Designing a small helical binder for a NUDIX protein

The target is a NUDIX domain-containing protein, or possibly one domain of it, from a Candidatus Saccharibacteria bacterium. Its binding site combines a helical surface with neighbouring strands and loops. Every structure and effect on binding described here comes from computation, with no experimental measurement behind it.

Target sequence: MVERQQVRLAVYIIFRNQEGKILFIRRHNTGWKDGEYTLPAGHVDPGETAISACIHESFEEVCLKIKPEDLRLINTTQYQKPDASEPNYINLYFECLDYEGSPRIGEPEKCDDLIWVGTNEFHTIPIIDSVLLSLKAALNNIPYSSIGFKNK

Starting binder, 66 residues: DELREEVEKIIEIIKELLDNGKSPAEVKRIIAGMTNEQFNLFYQILQQDDPDVLQRIQQKFGEDHQ

Predicted starting complex, target first:
């Protein structure tokens, strides 16, 4: 039998304010990359669409209500974890064109900061490496990224 | 022009940092500090002229998740 590659799916949501700044959250007390900034994000669960994951993660993590028609996929990143025995990820980066509410920390046990950062200010905060590279690609009209692969 | 010369200098610095194996945080700071115009040209030059360097950067940015 031929084995097919299995992947995990995750969504990342890019929110902008009126100044064009991007919303970041800081990981806290999770055991992985704590103290580093990332985008609102989450796994796509079995039986759920990526759009549905964006909607509930946006509300759960940053208390923003969004509609499916306001989401636009702008980058897909194929990510290989350092442990090659684990499945790799397909990380879907969505731009959110409109939202309802003001962002606030929705999961304070796992997140201890929420800030708006200008696209020329990414160097001023510790952003998770793969998120930084994928976000730079997404914001610059590069629709596909690969990160962590050693072969070729 | 001046933008291309700036970006080519940045690429040269990143190549040296990658070859010496000493400053992954410095490569990250350089990439994070680029403007959109610099990053677009940086990516274009590497993809066309030095795709192996681009792959090394992409590999390095996956390793720092530990």

At the start, binder helix 2 lies near the target's His123, Asp129 and Leu132. Helix 3 meets target Leu133, Lys136, Asn140 and Ile142, while helix 4 and the tail reach the surrounding strands and loops. All mutations are in the binder, and each variant is compared with the parent sequence, the best design so far.

The first variant, Phe39→Gln in helix 3, is predicted to bind far more weakly. The parent's phenylalanine rests against target Leu133, Lys136 and Asn140, whereas the variant has no reliable placement on the target. The ring probably covers the leucine and the lysine's hydrocarbon stem in a way a polar amide cannot.

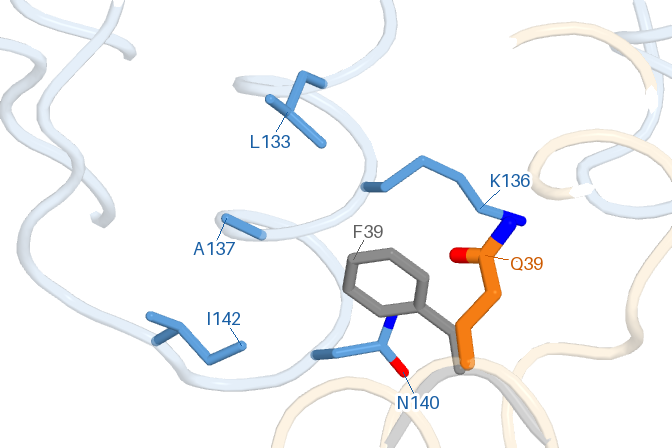
Phe39→Gln overlaid on the parent's pose near target Leu133, Lys136 and Asn140, with the old side chain gray, the new one orange and target residues blue. Only one of the repeated predictions is pictured each time, with dashes for its possible hydrogen bonds; the text follows the consensus of the predictions, so the two can differ.

Combining Lys28→Leu, Ala32→Arg and Phe39→Ala is expected to hurt greatly. In helix 2 of the parent, Lys28 forms a salt bridge with target Asp129, and Ala32 fits against target Phe122, His123 and Leu132. The variant, whose pose is uncertain, removes that charge, enlarges the alanine and deletes the ring at 39. Any of these could be responsible.

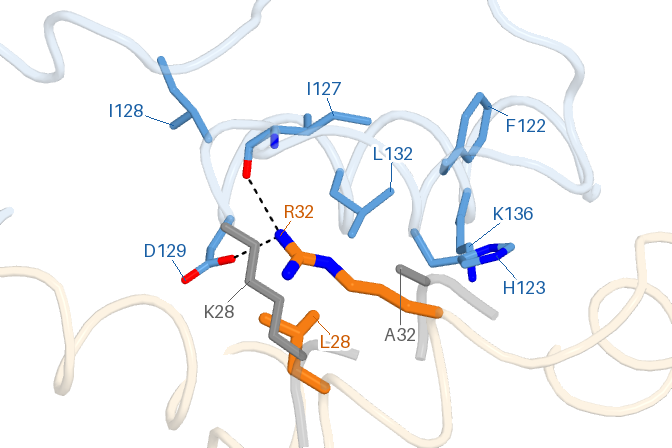
Ala32→Arg and Lys28→Leu beside target Phe122, His123, Asp129 and Leu132.

Phe61→Met, in helix 4, is predicted to weaken binding. Methionine keeps the contacts with target Asp129 and Leu133 and adds a backbone hydrogen bond to target Ser130. Elsewhere, binder Lys28 gains a salt bridge to target Glu36, while binder Asn36 leaves target Asn140. These contacts do not readily explain the decline, though a flexible chain may fill the space less well than a ring.

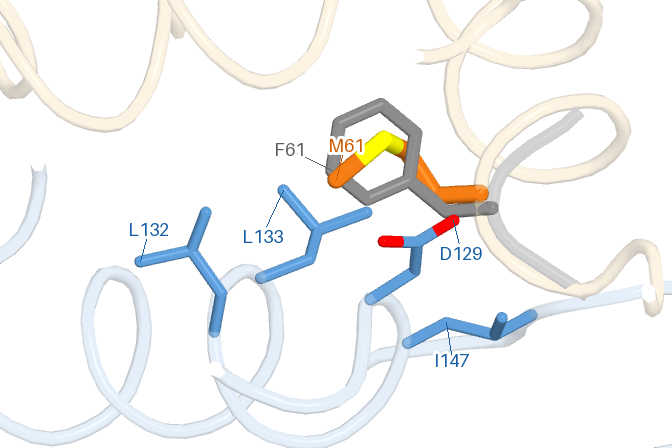
Phe61→Met near target Asp129, Leu132 and Leu133.

With Gln48→Asp in helix 3, predicted binding is essentially unchanged. Neither side chain touches the target consistently, so the added charge apparently matters little. The parent keeps its glutamine.

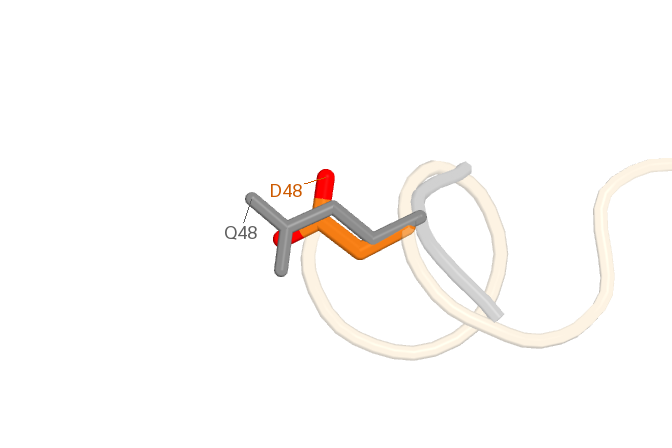
Gln48→Asp, with no target residue close enough to draw.

Lys28→Arg is likewise predicted to leave binding about the same. Arginine preserves the salt bridge to target Asp129 and the packing against Leu132, but lacks lysine's hydrogen bond to the backbone of target Ile127. Either positive side chain seems to serve, and lysine stays for now.

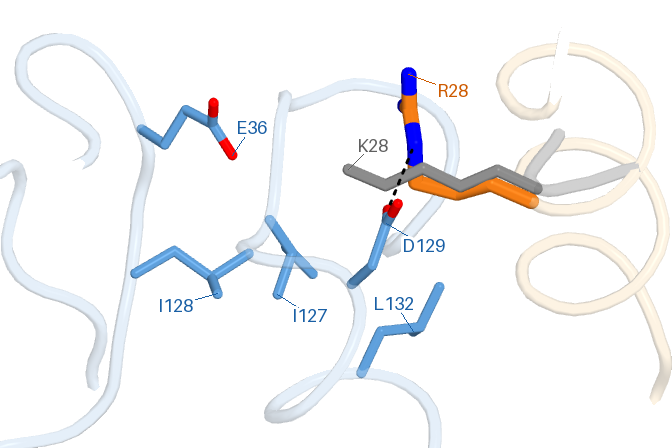
Lys28→Arg near target Ile127, Asp129 and Leu132.

A variant with Lys9→Glu, Pro24→Ser and Lys28→Arg is predicted to bind more tightly. Position 9, in helix 1, has no lasting target contact before or after. In helix 2, Ser24 hydrogen-bonds to target Asp129, which proline's side chain cannot do, and Arg28 maintains the salt bridge. Binder Gln59 also gains packing and a hydrogen bond with target Phe149. Since arginine alone was neutral, serine is a plausible contributor, but it is never tested alone. All three mutations enter the parent sequence.

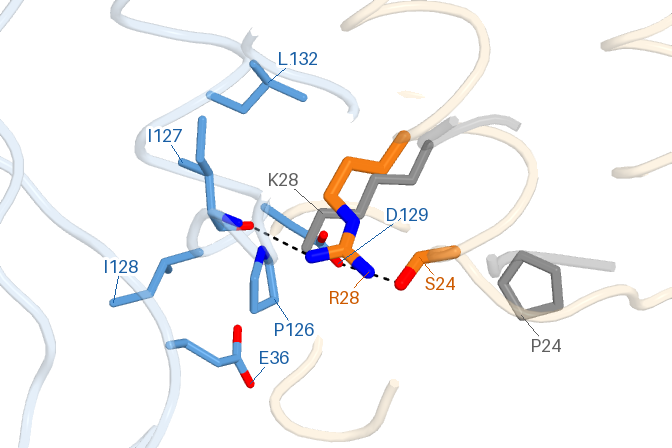
Lys28→Arg and Pro24→Ser near target Pro126, Ile127 and Asp129.

Arg28→Leu, Arg29→Gln and Gly33→Tyr, all in helix 2, are predicted to weaken binding sharply. Gln29 now hydrogen-bonds to the backbone of target His123 and Tyr33 leans on that histidine, which the old residues only grazed. However, Leu28 cannot form the salt bridge, and Ser24 loses its bond to target Asp129. Binder Ala32 and Asn36 also lose contact with target Leu132 and Asn140, respectively. The new contacts apparently cannot repay these losses.

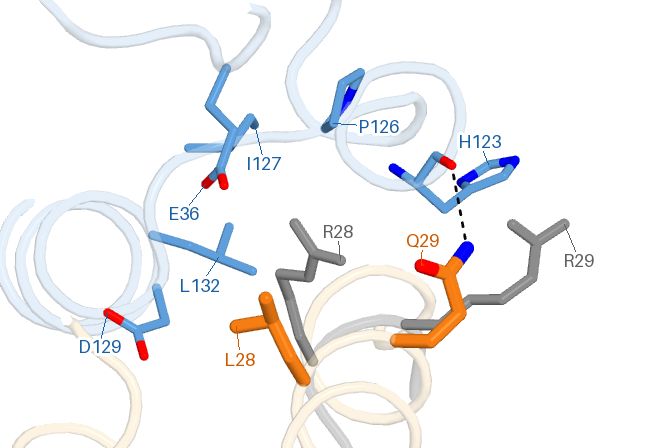
Arg28→Leu and Arg29→Gln near target His123, Asp129 and Leu132.

Together, Phe39→Pro, Phe61→Tyr and Gln66→Glu are expected to hurt severely, and no dependable pose emerges. Proline removes the ring at 39 and may distort helix 3, while tyrosine adds a hydroxyl to the ring lying against target Asp129 and Leu133. Gln66, at the binder's tip, has no stable contact in this parent. The earlier result at 39 makes proline the leading suspect.

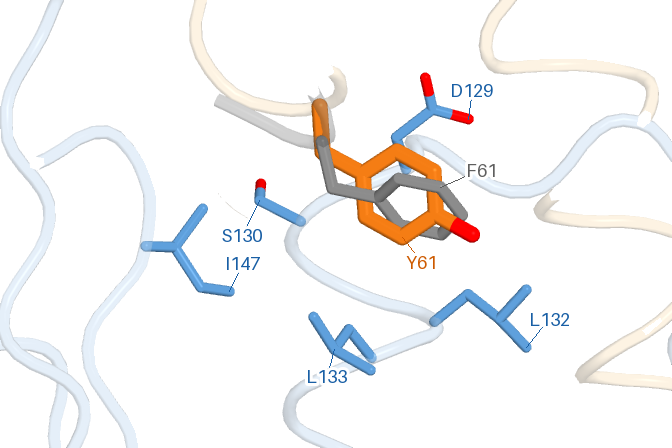
Phe61→Tyr overlaid on the parent's pose near target Asp129, Ser130 and Leu133.

Much weaker binding is predicted for Gly33→Leu, Phe39→Ile and Tyr43→His. The model cannot place this variant with confidence. Leucine adds bulk beside target His123, isoleucine swaps a flat ring for a branched chain, and histidine shrinks the helix 3 side chain resting on target Ile142. Hydrophobicity alone may be insufficient at 39, although the other mutations cloud that inference.

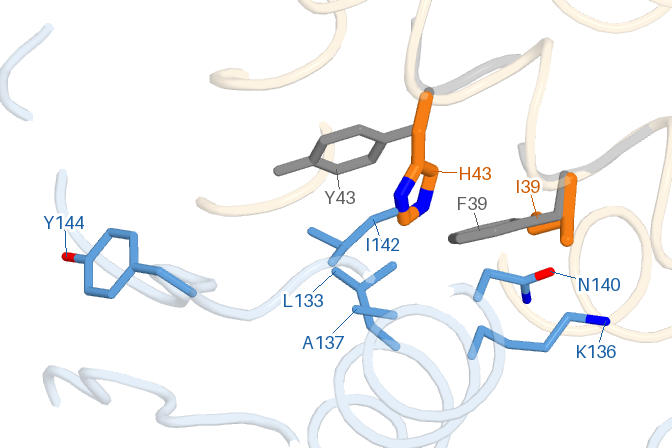
Phe39→Ile and Tyr43→His overlaid on the parent's pose near target Leu133, Lys136 and Ile142.

The combination Arg28→Lys, Phe39→Asn and Phe61→Ile is predicted to bind far more weakly. Its position on the target is unresolved. Lysine and arginine performed alike earlier, so the likelier cause is the removal of both rings that touch target Leu133.

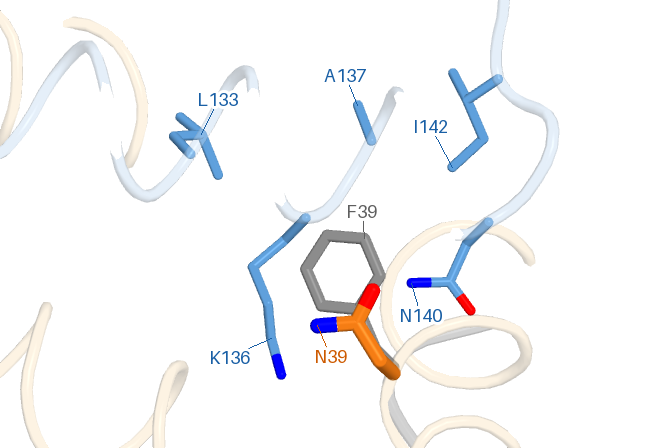
Phe39→Asn overlaid on the parent's pose near target Leu133, Lys136 and Asn140.

Ala32→His, Asn36→Gln and Asp64→Ala are expected to hurt substantially. Histidine may crowd the space alanine occupies beside target Phe122, His123 and Leu132. Glutamine lengthens the helix 3 side chain touching target Asn140, and alanine trims the tail residue that now lies against target Pro82. Without a trustworthy pose, the cause remains open.

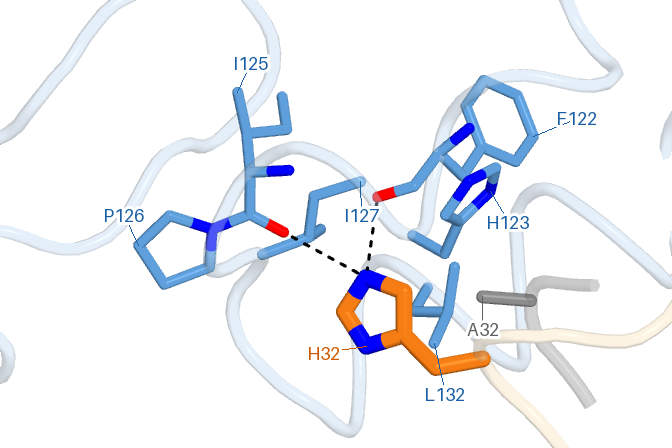
Ala32→His near target Phe122, His123 and Leu132.

For Tyr43→Val, Asp64→Trp and Gln66→His, the prediction is a large loss of binding. No convincing arrangement is found. Valine may be too short to reach target Ile142 as tyrosine does, and tryptophan puts considerable bulk beside target Pro82. Position 66 has no steady contact to lose.

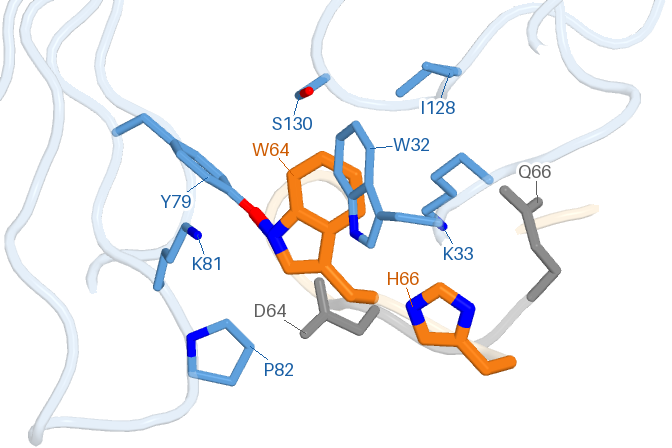
Asp64→Trp and Gln66→His near target Trp32, Lys33, Tyr79 and Pro82.

Gln59→Val, Asp64→Asn and His65→Asp are predicted to weaken binding greatly. In helix 4 of the parent, Gln59 lies along target Phe149 and Lys150 and hydrogen-bonds to the Phe149 backbone, a bond valine's side chain cannot make. The other mutations shift a negative charge along the tail, near target Pro82 and Lys33. The pose is too uncertain to show which change matters.

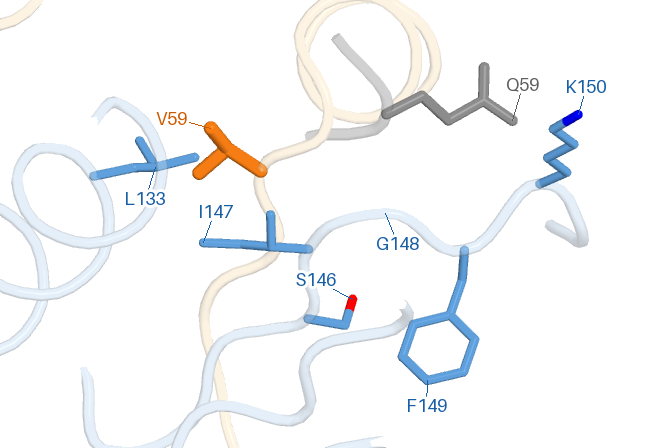
Gln59→Val overlaid on the parent's pose near target Gly148, Phe149 and Lys150.

A variant carrying Gln55→Phe, Gly62→Leu and Glu63→Lys is predicted to bind much more weakly. It has no well-defined docking position. Gln55 and Glu63 only brush the target in the parent, but Gly62, at the end of helix 4, makes a backbone hydrogen bond to target Tyr79. Leucine might obstruct that close approach, and lysine brings a positive charge near target Lys33.

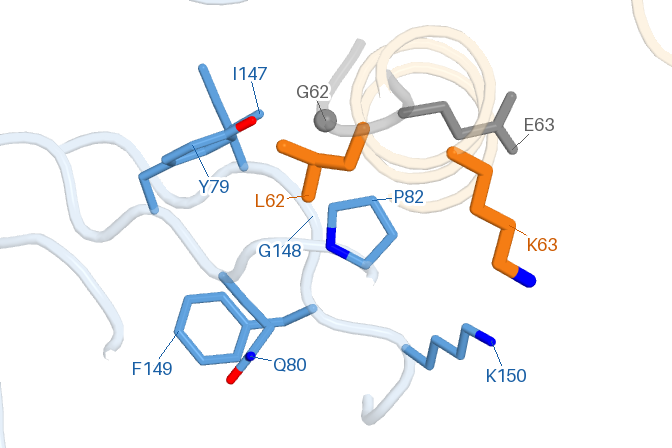
Gly62→Leu and Glu63→Lys overlaid on the parent's pose near target Tyr79, Pro82 and Phe149.

Changing helix 4 with Gln55→Asn, Gln58→Glu and Gln59→Ile is expected to hurt badly. The parent's Gln58 hydrogen-bonds to the backbone of target Ser146 and pairs backbone to backbone with Gly148. Glutamate lacks glutamine's side-chain hydrogen-bond donor, as does isoleucine at 59. Losing these donors may loosen this edge, though the variant offers no reliable structure to check.

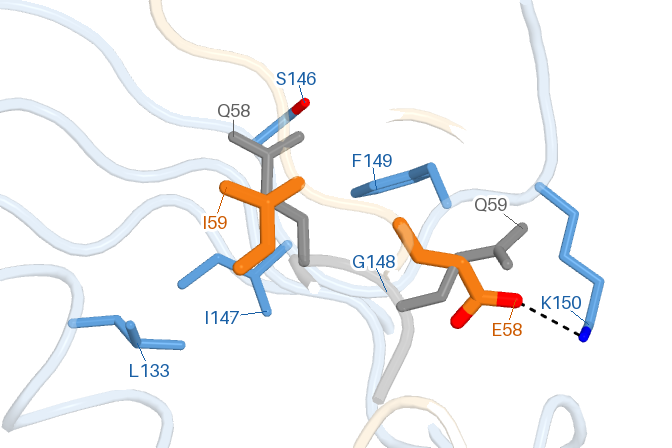
Gln58→Glu and Gln59→Ile near target Ser146, Gly148 and Phe149.

Arg28→Met, Asn36→His and Pro51→Glu are predicted to weaken binding markedly, leaving the pose in doubt. Methionine cannot pair with the charge of target Asp129, and histidine places a ring beside target Asn140. Pro51, in helix 4, has no regular target contact. The missing salt bridge is a reasonable suspect, consistent with both variants carrying Leu28.

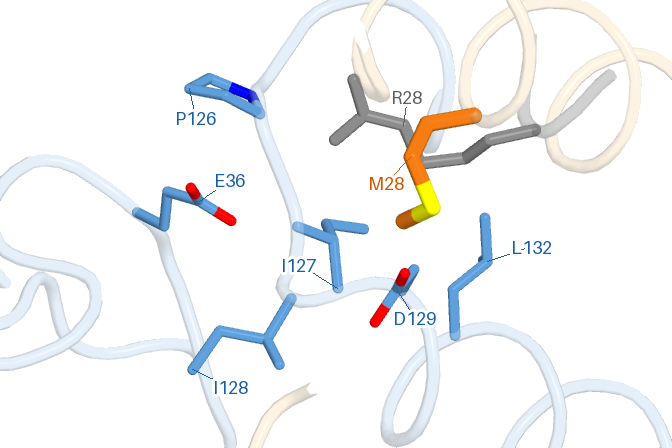
Arg28→Met near target Glu36, Asp129 and Leu132.

The single mutation Asn36→Leu is predicted to strengthen binding. Where asparagine rested on target Asn140, leucine reaches target Thr119 and Leu139, and its backbone hydrogen-bonds to Asn140. Binder Arg28, Thr35 and Gln58 gain packing against target Asp129, Asn120 and Leu133, respectively. Meanwhile, binder Phe39 parts from target Asn140 and Gln59 loses its bond to target Phe149. Leucine probably covers a nonpolar patch that suits the more polar asparagine, glutamine and histidine less well. Leu36 joins the parent sequence.

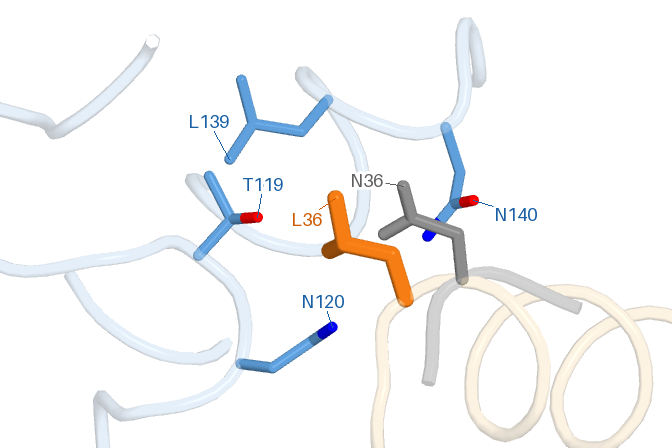
Asn36→Leu near target Thr119, Asn120, Leu139 and Asn140.

Lys15→Arg, Gly33→Ala and Asn40→Gly together are expected to help. Position 15, in helix 1, has no persistent target contact either way. Ala33 settles against target His123, which glycine only skimmed, while Gly40 in helix 3 gives up most of asparagine's contact with target Asn140. A methyl group may fill a small gap and stabilize helix 2, but no variant isolates it. All three mutations are kept.

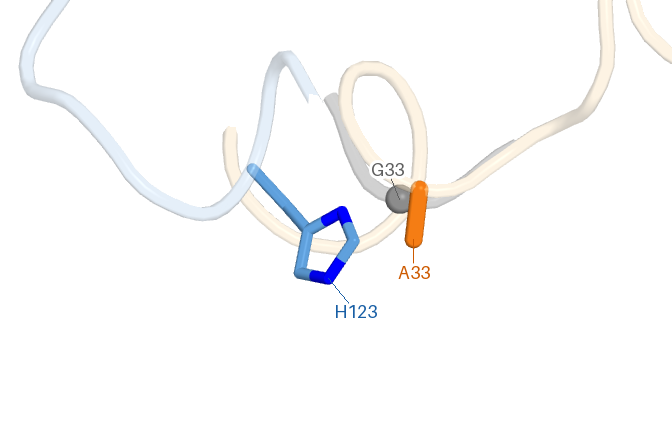
Gly33→Ala beside target His123.

This variant is the best overall, with a confidently modelled interface and far tighter predicted binding than the start. It carries Lys9→Glu, Lys15→Arg, Pro24→Ser, Lys28→Arg, Gly33→Ala, Asn36→Leu and Asn40→Gly, although the Ser24 hydrogen bond is no longer among its main contacts.

Final binder: DELREEVEEIIEIIRELLDNGKSSAEVRRIIAAMTLEQFGLFYQILQQDDPDVLQRIQQKFGEDHQ

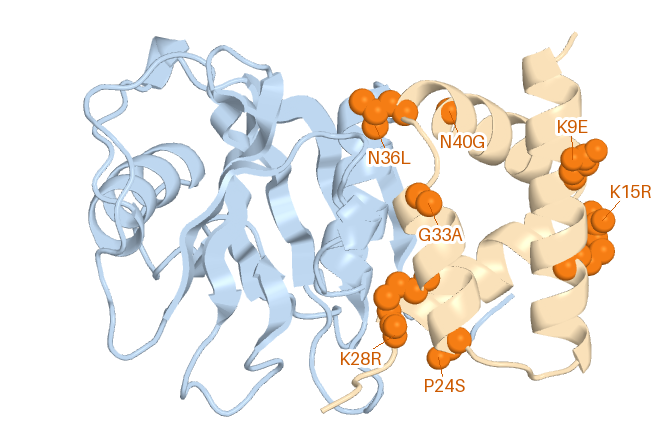
The final complex, with the target pale blue, the binder pale orange and side chains that differ from the start as orange spheres.

For this target, the predictions favor phenylalanine at binder position 39 against target Leu133 and Lys136, phenylalanine at 61 against target Asp129 and Leu133, and leucine at 36 against target Thr119 and Leu139. These preferences have the most direct support, from single mutations. Arginine or lysine at 28 suits target Asp129.

Combined mutations give more tentative support for alanines at 32 and 33 beside target His123, tyrosine at 43 on target Ile142, glutamines at 58 and 59 along target Ser146 to Lys150, glycine at 62 by target Tyr79, and aspartate at 64 by target Pro82. The predictions argue against replacing either phenylalanine and, less directly, against removing the charge at 28 or adding bulk at 32, 33 and 62.